The starting design is a helical minibinder of 76 residues, set against a CBS domain protein from Bacillota.

Target sequence: MIVKDVMSSHVATVNEQDTVSNAAEIMCRHDIGVLPVMKNGNKLVGMLTDRDIVLRCVADKRDQENCKVGEIMTSTTLSIDPNKSLAEALQMMSNHQVKRLAVTENGKLSGIVSLSDIARIRSGAETAKALCEISMP

Starting binder: SRFSERFRRRAREILRRFGVEDPPEALGLFRAMVRLYEGGAASAEEVLRILRSMGEVDFLIAAALFAAYLEDEEDQ

Here is the predicted structure of the unmutated complex.
Amino acid sequence: MIVKDVMSSHVATVNEQDTVSNAAEIMCRHDIGVLPVMKNGNKLVGMLTDRDIVLRCVADKRDQENCKVGEIMTSTTLSIDPNKSLAEALQMMSNHQVKRLAVTENGKLSGIVSLSDIARIRSGAETAKALCEISMP
Amino acid sequence: SRFSERFRRRAREILRRFGVEDPPEALGLFRAMVRLYEGGAASAEEVLRILRSMGEVDFLIAAALFAAYLEDEEDQ
Repeated sequence: MIVKDVMSSHVATVNEQDTVSNAAEIMCRHDIGVLPVMKNGNKLVGMLTDRDIVLRCVADKRDQENCKVGEIMTSTTLSIDPNKSLAEALQMMSNHQVKRLAVTENGKLSGIVSLSDIARIRSGAETAKALCEISMP
Repeated sequence: SRFSERFRRRAREILRRFGVEDPPEALGLFRAMVRLYEGGAASAEEVLRILRSMGEVDFLIAAALFAAYLEDEEDQ
């Protein structure tokens, strides 16, 4: 199983200069909890989560209309190719102690893969369980 | 290294029961998941859920190793 099989490929993004309020609106509109953060529209410079907004803006009592995404985001250019294995993704998350990776191909953002996405994979296990039950003598 | 001798003995028993001797992918995966757990990026429950849901033998071996690791940690 590879990263492409489990990644979130419908990717809304935000610019590092956008306000936290704008980012929250995008998250709400797309029903998502994570946004890749871009610089100049094309360079991945970080990741922003709904948890980051709560912990780094709201809890710090910052004004979300004036607080910029770049001020509270997790600054990283860490990414993985969509054709890498899930084991390779988990290894990379382990090495860097992160829960999420941007997925890039040919320098372009293709999606996001997370520990939560990997933990939700059940179709193979469900199929194997059903086949095992049928095959029992 | 950082794993106890009790765990290492238990791990060898697990590998023997799976019919493998030194499975690099399963061992690498086990170590990666231990690091995620110890670093706080994943809970023990999340690690086991990930490892047990893939339906692949290397993940099943890593799951068994991680469970043994947790048991050994509890005795500390």

Every structure and outcome described here is a computational prediction, not a measurement.

The binder's second helix lays L29, A32, M33 and L36 along the target helix that carries L90, Q91, M93 and S94, while binder R35 hydrogen-bonds to target S94, N95 and Q97. From the third helix, R49, I50, S53 and M54 meet the target between L115 and I121, with I50 also reaching L90 and M54 reaching L86. Further along, binder E56 bonds to the backbone of target M1, and binder F59 rests on target A87 and L90. This design is the first parent sequence, and any mutant that improves on its parent takes over that role.

The first mutation is S53V, in the third helix, where the serine hydrogen-bonds to the backbone of target I121. The prediction is that S53V leaves the binder holding the target more tightly. Valine gives up the hydrogen bond and lies against I121 instead, which suggests that nonpolar contact is worth more here. S53V is carried forward.

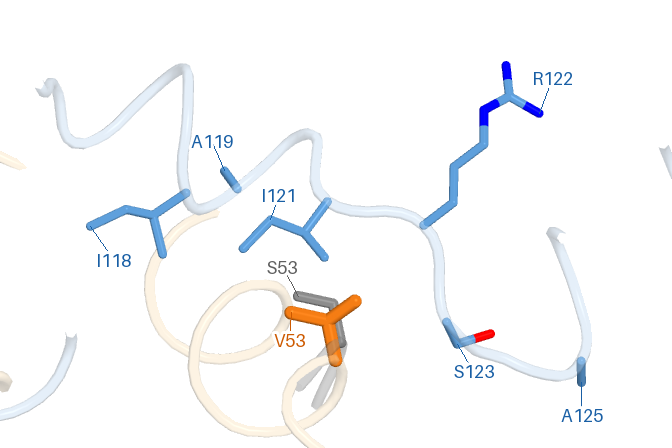
S53V beside target I118, I121 and S123, with the old side chain in gray, the new one in orange and target residues in blue. Throughout, dashed lines are the polar contacts of just the one model drawn; the text goes by what most predictions agree on, which may be fewer bonds.

R49E reverses the charge of a third-helix arginine that leans on target A119 and bonds to its backbone. Per the model, the mutation severely impairs recognition of the target. No reliable bound arrangement emerges. Glutamate cannot donate the arginine's hydrogen bond, and it may also be repelled by nearby target E126.

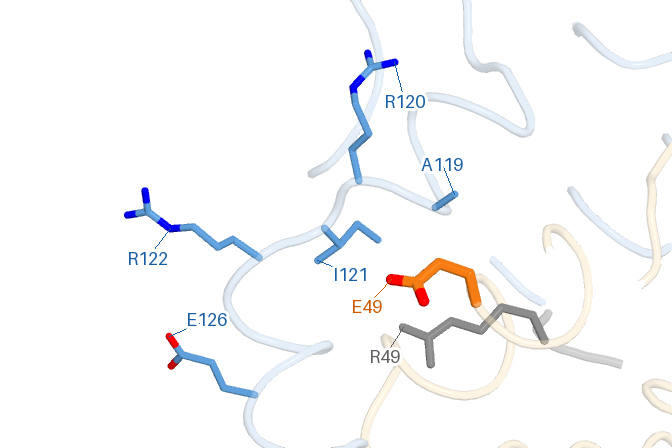
R49E with target A119, I121, R122 and E126.

L36N puts a polar amide in the second helix, where leucine touches target M93, S94 and L115. It is expected to weaken the complex greatly. The mutant cannot be placed on the target with confidence, plausibly because asparagine is a poor partner for the greasy side chains of M93 and L115.

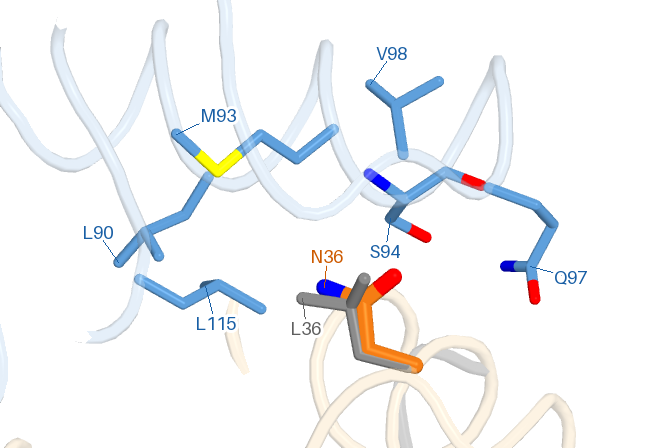
L36N laid onto the parent's pose, among target M93, S94 and L115.

M33L swaps one hydrophobic residue for another at a second-helix position that contacts target L90. Grafting it onto the parent sequence sharply loosens the predicted grip. With no dependable pose, there are no contacts to explain the loss, though branched leucine may not fit where flexible methionine does.

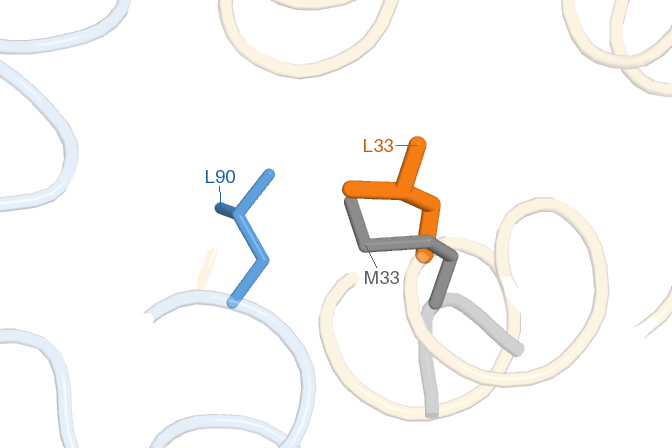
M33L next to target L90.

F59M replaces the fourth-helix ring that, in the current parent, sits against target A87. Computed affinity drops steeply, and the binder finds no convincing position. A broad, rigid ring may supply packing that a thin, mobile chain cannot.

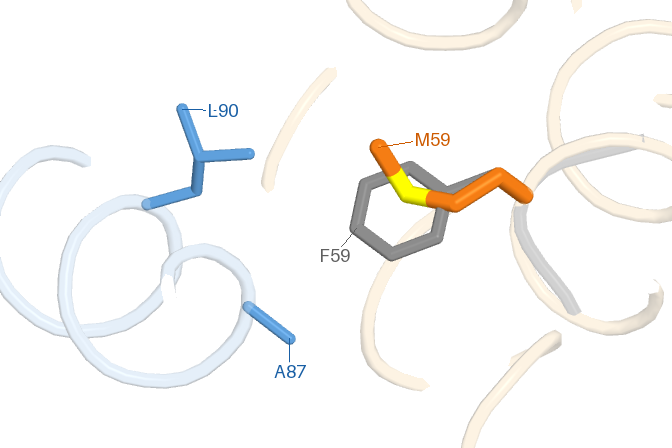
F59M overlaid on the parent's pose, with target A87 and L90.

R49N returns to the arginine that touches and hydrogen-bonds to target A119, this time with a short, neutral side chain. In the model, this mutant performs far worse than the parent sequence. Asparagine only grazes A119 and makes no hydrogen bond to it, so reach appears to matter at this position.

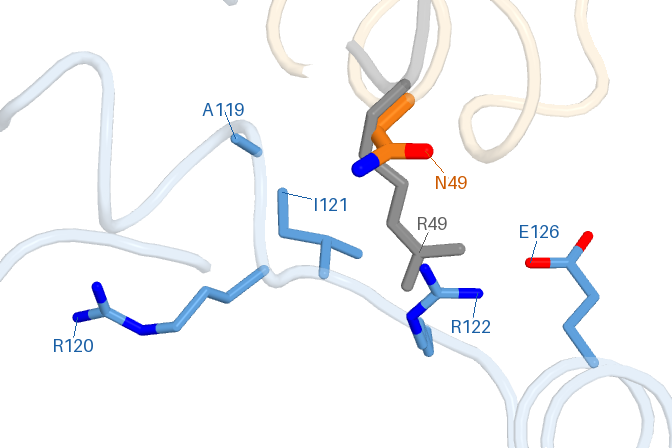
R49N with target A119, I121 and E126.

A41H enlarges a binder loop residue whose methyl group touches target K99. The binder probably holds the target more tightly as a result, according to the prediction. Histidine keeps the K99 contact, settles against target Q97, and hydrogen-bonds to both its side chain and its backbone. A polar ring seems well matched to this polar target loop. A41H joins S53V in the parent sequence.

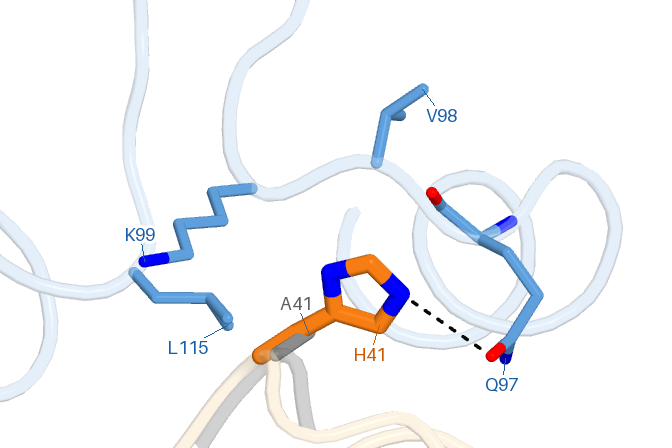
A41H beside target Q97, V98 and K99.

R49E is now tried on the new parent, where the arginine lies on target A119, bonds to the backbones of A119 and I121, and forms a salt bridge with E126. Per the model, the mutation impairs recognition, though less drastically than before. Glutamate still touches A119, but the hydrogen bonds and salt bridge disappear, which likely accounts for the loss. Elsewhere, binder M54 picks up target M1 and binder V53 leaves target S123.

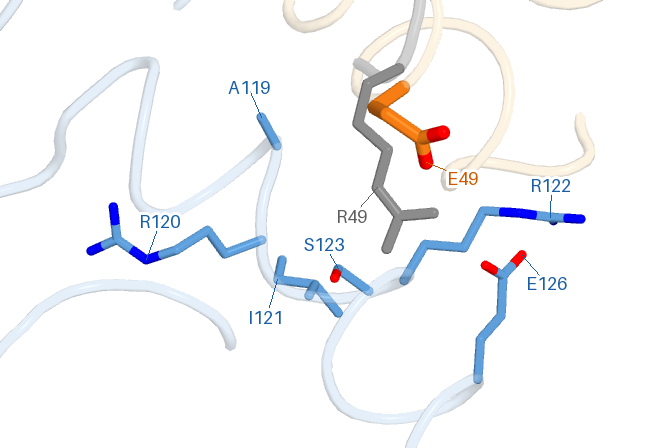
R49E with target A119, I121, S123 and E126.

M54V shortens a third-helix residue that contacts target L86 in this parent. It is expected to strengthen the complex. Valine itself only brushes target M1, L86, I118 and I121. However, binder F59 gains contact with target L86 and L90, and binder E56 recovers its bond to the M1 backbone, while binder L36 loses target L115. The smaller side chain may let its neighbours settle closer to the target, so the benefit looks indirect. M54V is kept alongside S53V and A41H.

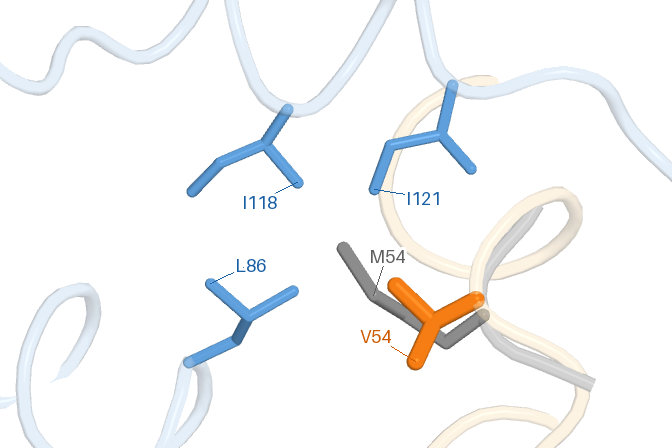
M54V near target L86, I118 and I121, with the previous binder laid onto the new pose.

V53F puts a large ring in place of the valine that touches target I121 and S123. Adding it to the parent sequence loosens the modelled grip. Phenylalanine keeps I121 but loses S123, and new contacts from binder L36, E46 and V54 to target L115, A119 and M1, respectively, do not compensate. Taken together, serine, valine and phenylalanine suggest a site suited to a compact nonpolar residue.

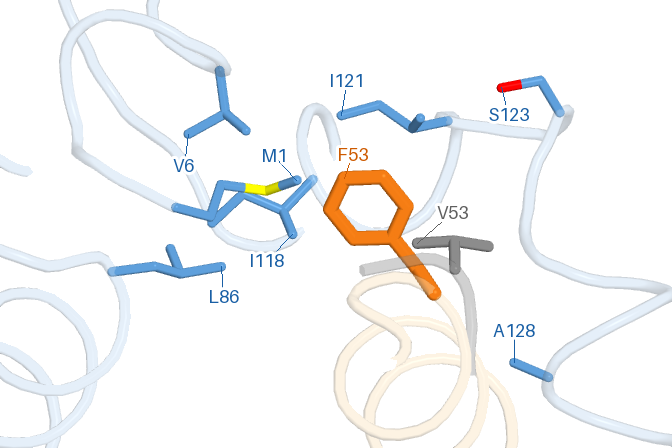
V53F among target M1, I118, I121 and S123.

R17Y changes a first-helix residue that has no consistent contact with the target. The mutant is predicted to perform on par with the parent sequence. Tyrosine makes no lasting contact either, which probably explains the lack of effect, and R17 stays.

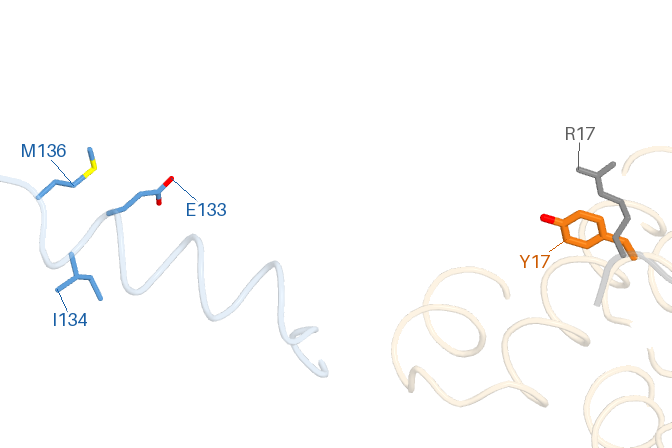
R17Y with target E133, I134 and M136.

R49H replaces the third-helix arginine, which in the present parent simply rests on target A119. By the prediction, the binder holds the target about as tightly as before. Histidine touches A119 and hydrogen-bonds to its backbone, while binder I50 loses target L90. A full positive charge thus seems dispensable, provided the side chain can reach A119 and offer it a hydrogen bond. With no gain, the parent keeps arginine.

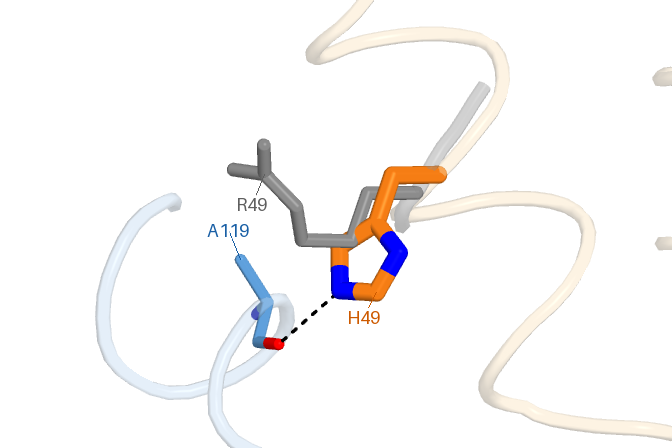
R49H next to target A119.

L36D introduces a negative charge where the second-helix leucine lies against target M93 and S94. The model indicates badly impaired recognition and yields no trustworthy complex. Aspartate and asparagine probably share a problem here: each removes hydrophobic surface and brings a polar group that is costly to withdraw from water.

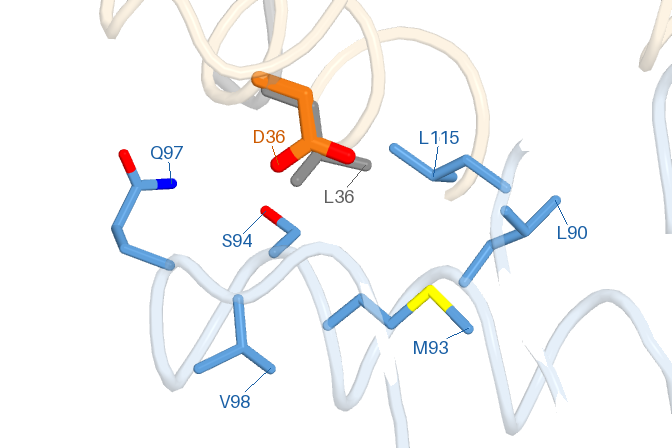
L36D laid onto the parent's pose, among target M93, S94 and L115.

G40A adds a methyl group to a binder loop glycine that only skims target K99. It is expected to weaken the complex greatly, and no well-defined pose remains. So faint a contact does not explain the result. Glycine can adopt backbone angles that strain other residues, and the loop carrying H41 may depend on that freedom.

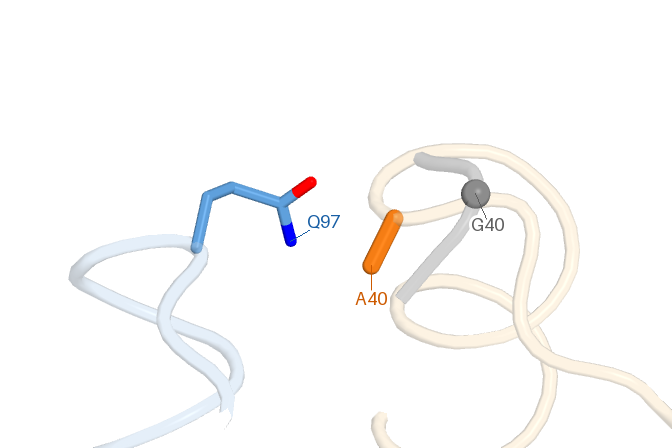
G40A overlaid on the parent's pose, near target Q97.

L60S makes a fourth-helix residue small and polar, at a position with no persistent target contact. The predicted grip is essentially unchanged. Serine also stays clear of the target, and although binder L36, E46 and V54 gain contacts with target L115, A119 and M1, these bring no evident benefit. The parent retains L60.

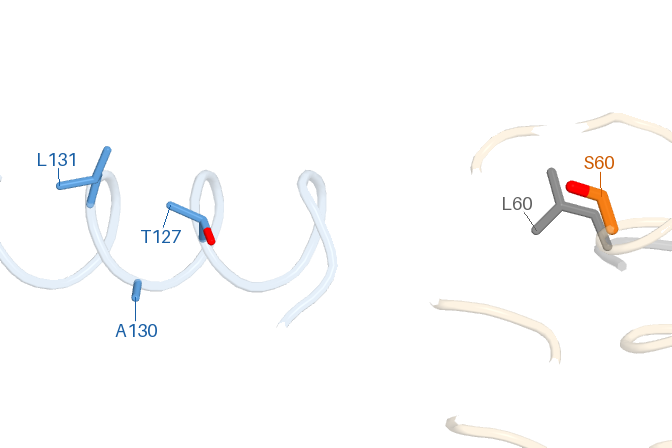
L60S with target T127, A130 and L131.

A32L enlarges a second-helix alanine that sits against target Q91 and bonds through its backbone to target S94. Computed affinity falls sharply, and the binder can no longer be positioned reliably. The two helices probably approach too closely here to make room for leucine.

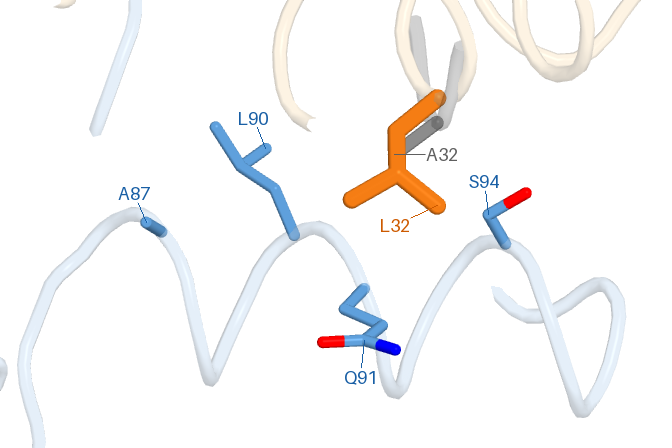
A32L among target A87, L90, Q91 and S94.

The best design overall is A41H/S53V/M54V. It is predicted to bind far better than the starting design, and its interface is modelled with confidence.

Final binder: SRFSERFRRRAREILRRFGVEDPPEALGLFRAMVRLYEGGHASAEEVLRILRVVGEVDFLIAAALFAAYLEDEEDQ

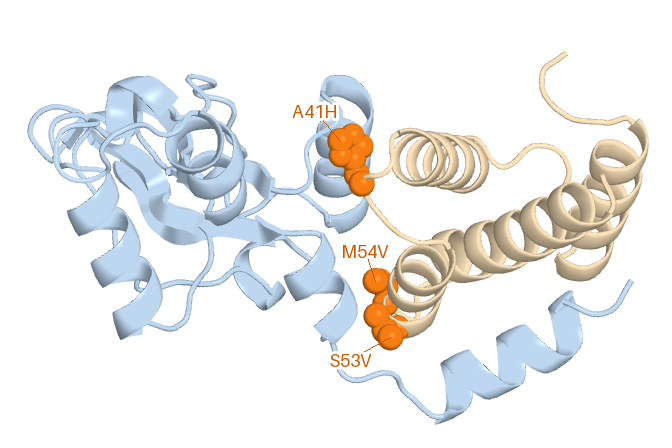
The whole final complex, with the target in pale blue, the binder in pale orange and the side chains that differ from the start as orange spheres.

The predictions favor a binder that covers the target's hydrophobic surface around L86, L90, M93, L115 and I118 with side chains of closely matched shape. On the binder, that means a small alanine at 32, methionine at 33, a nonpolar leucine at 36 and an aromatic ring at 59. Binder L29 and I50 share in this packing, although neither was varied. Compact valines are favored at 53, against target I121 and S123, and at 54, where less bulk seems to help F59 seat itself.

Around that core, the predictions favor hydrogen bonds, notably from binder H41 to target Q97, with the unvaried R35 and E56 bonding to target S94, Q97 and M1. Binder position 49 suits arginine or histidine, either of which reaches target A119, while positions 17 and 60 tolerate the changes tried without gaining from them. The binder changes to avoid, as modelled, are short polar residues at 36, glutamate or asparagine at 49, extra bulk at 32 or 53, and the seemingly mild swaps M33L, G40A and F59M.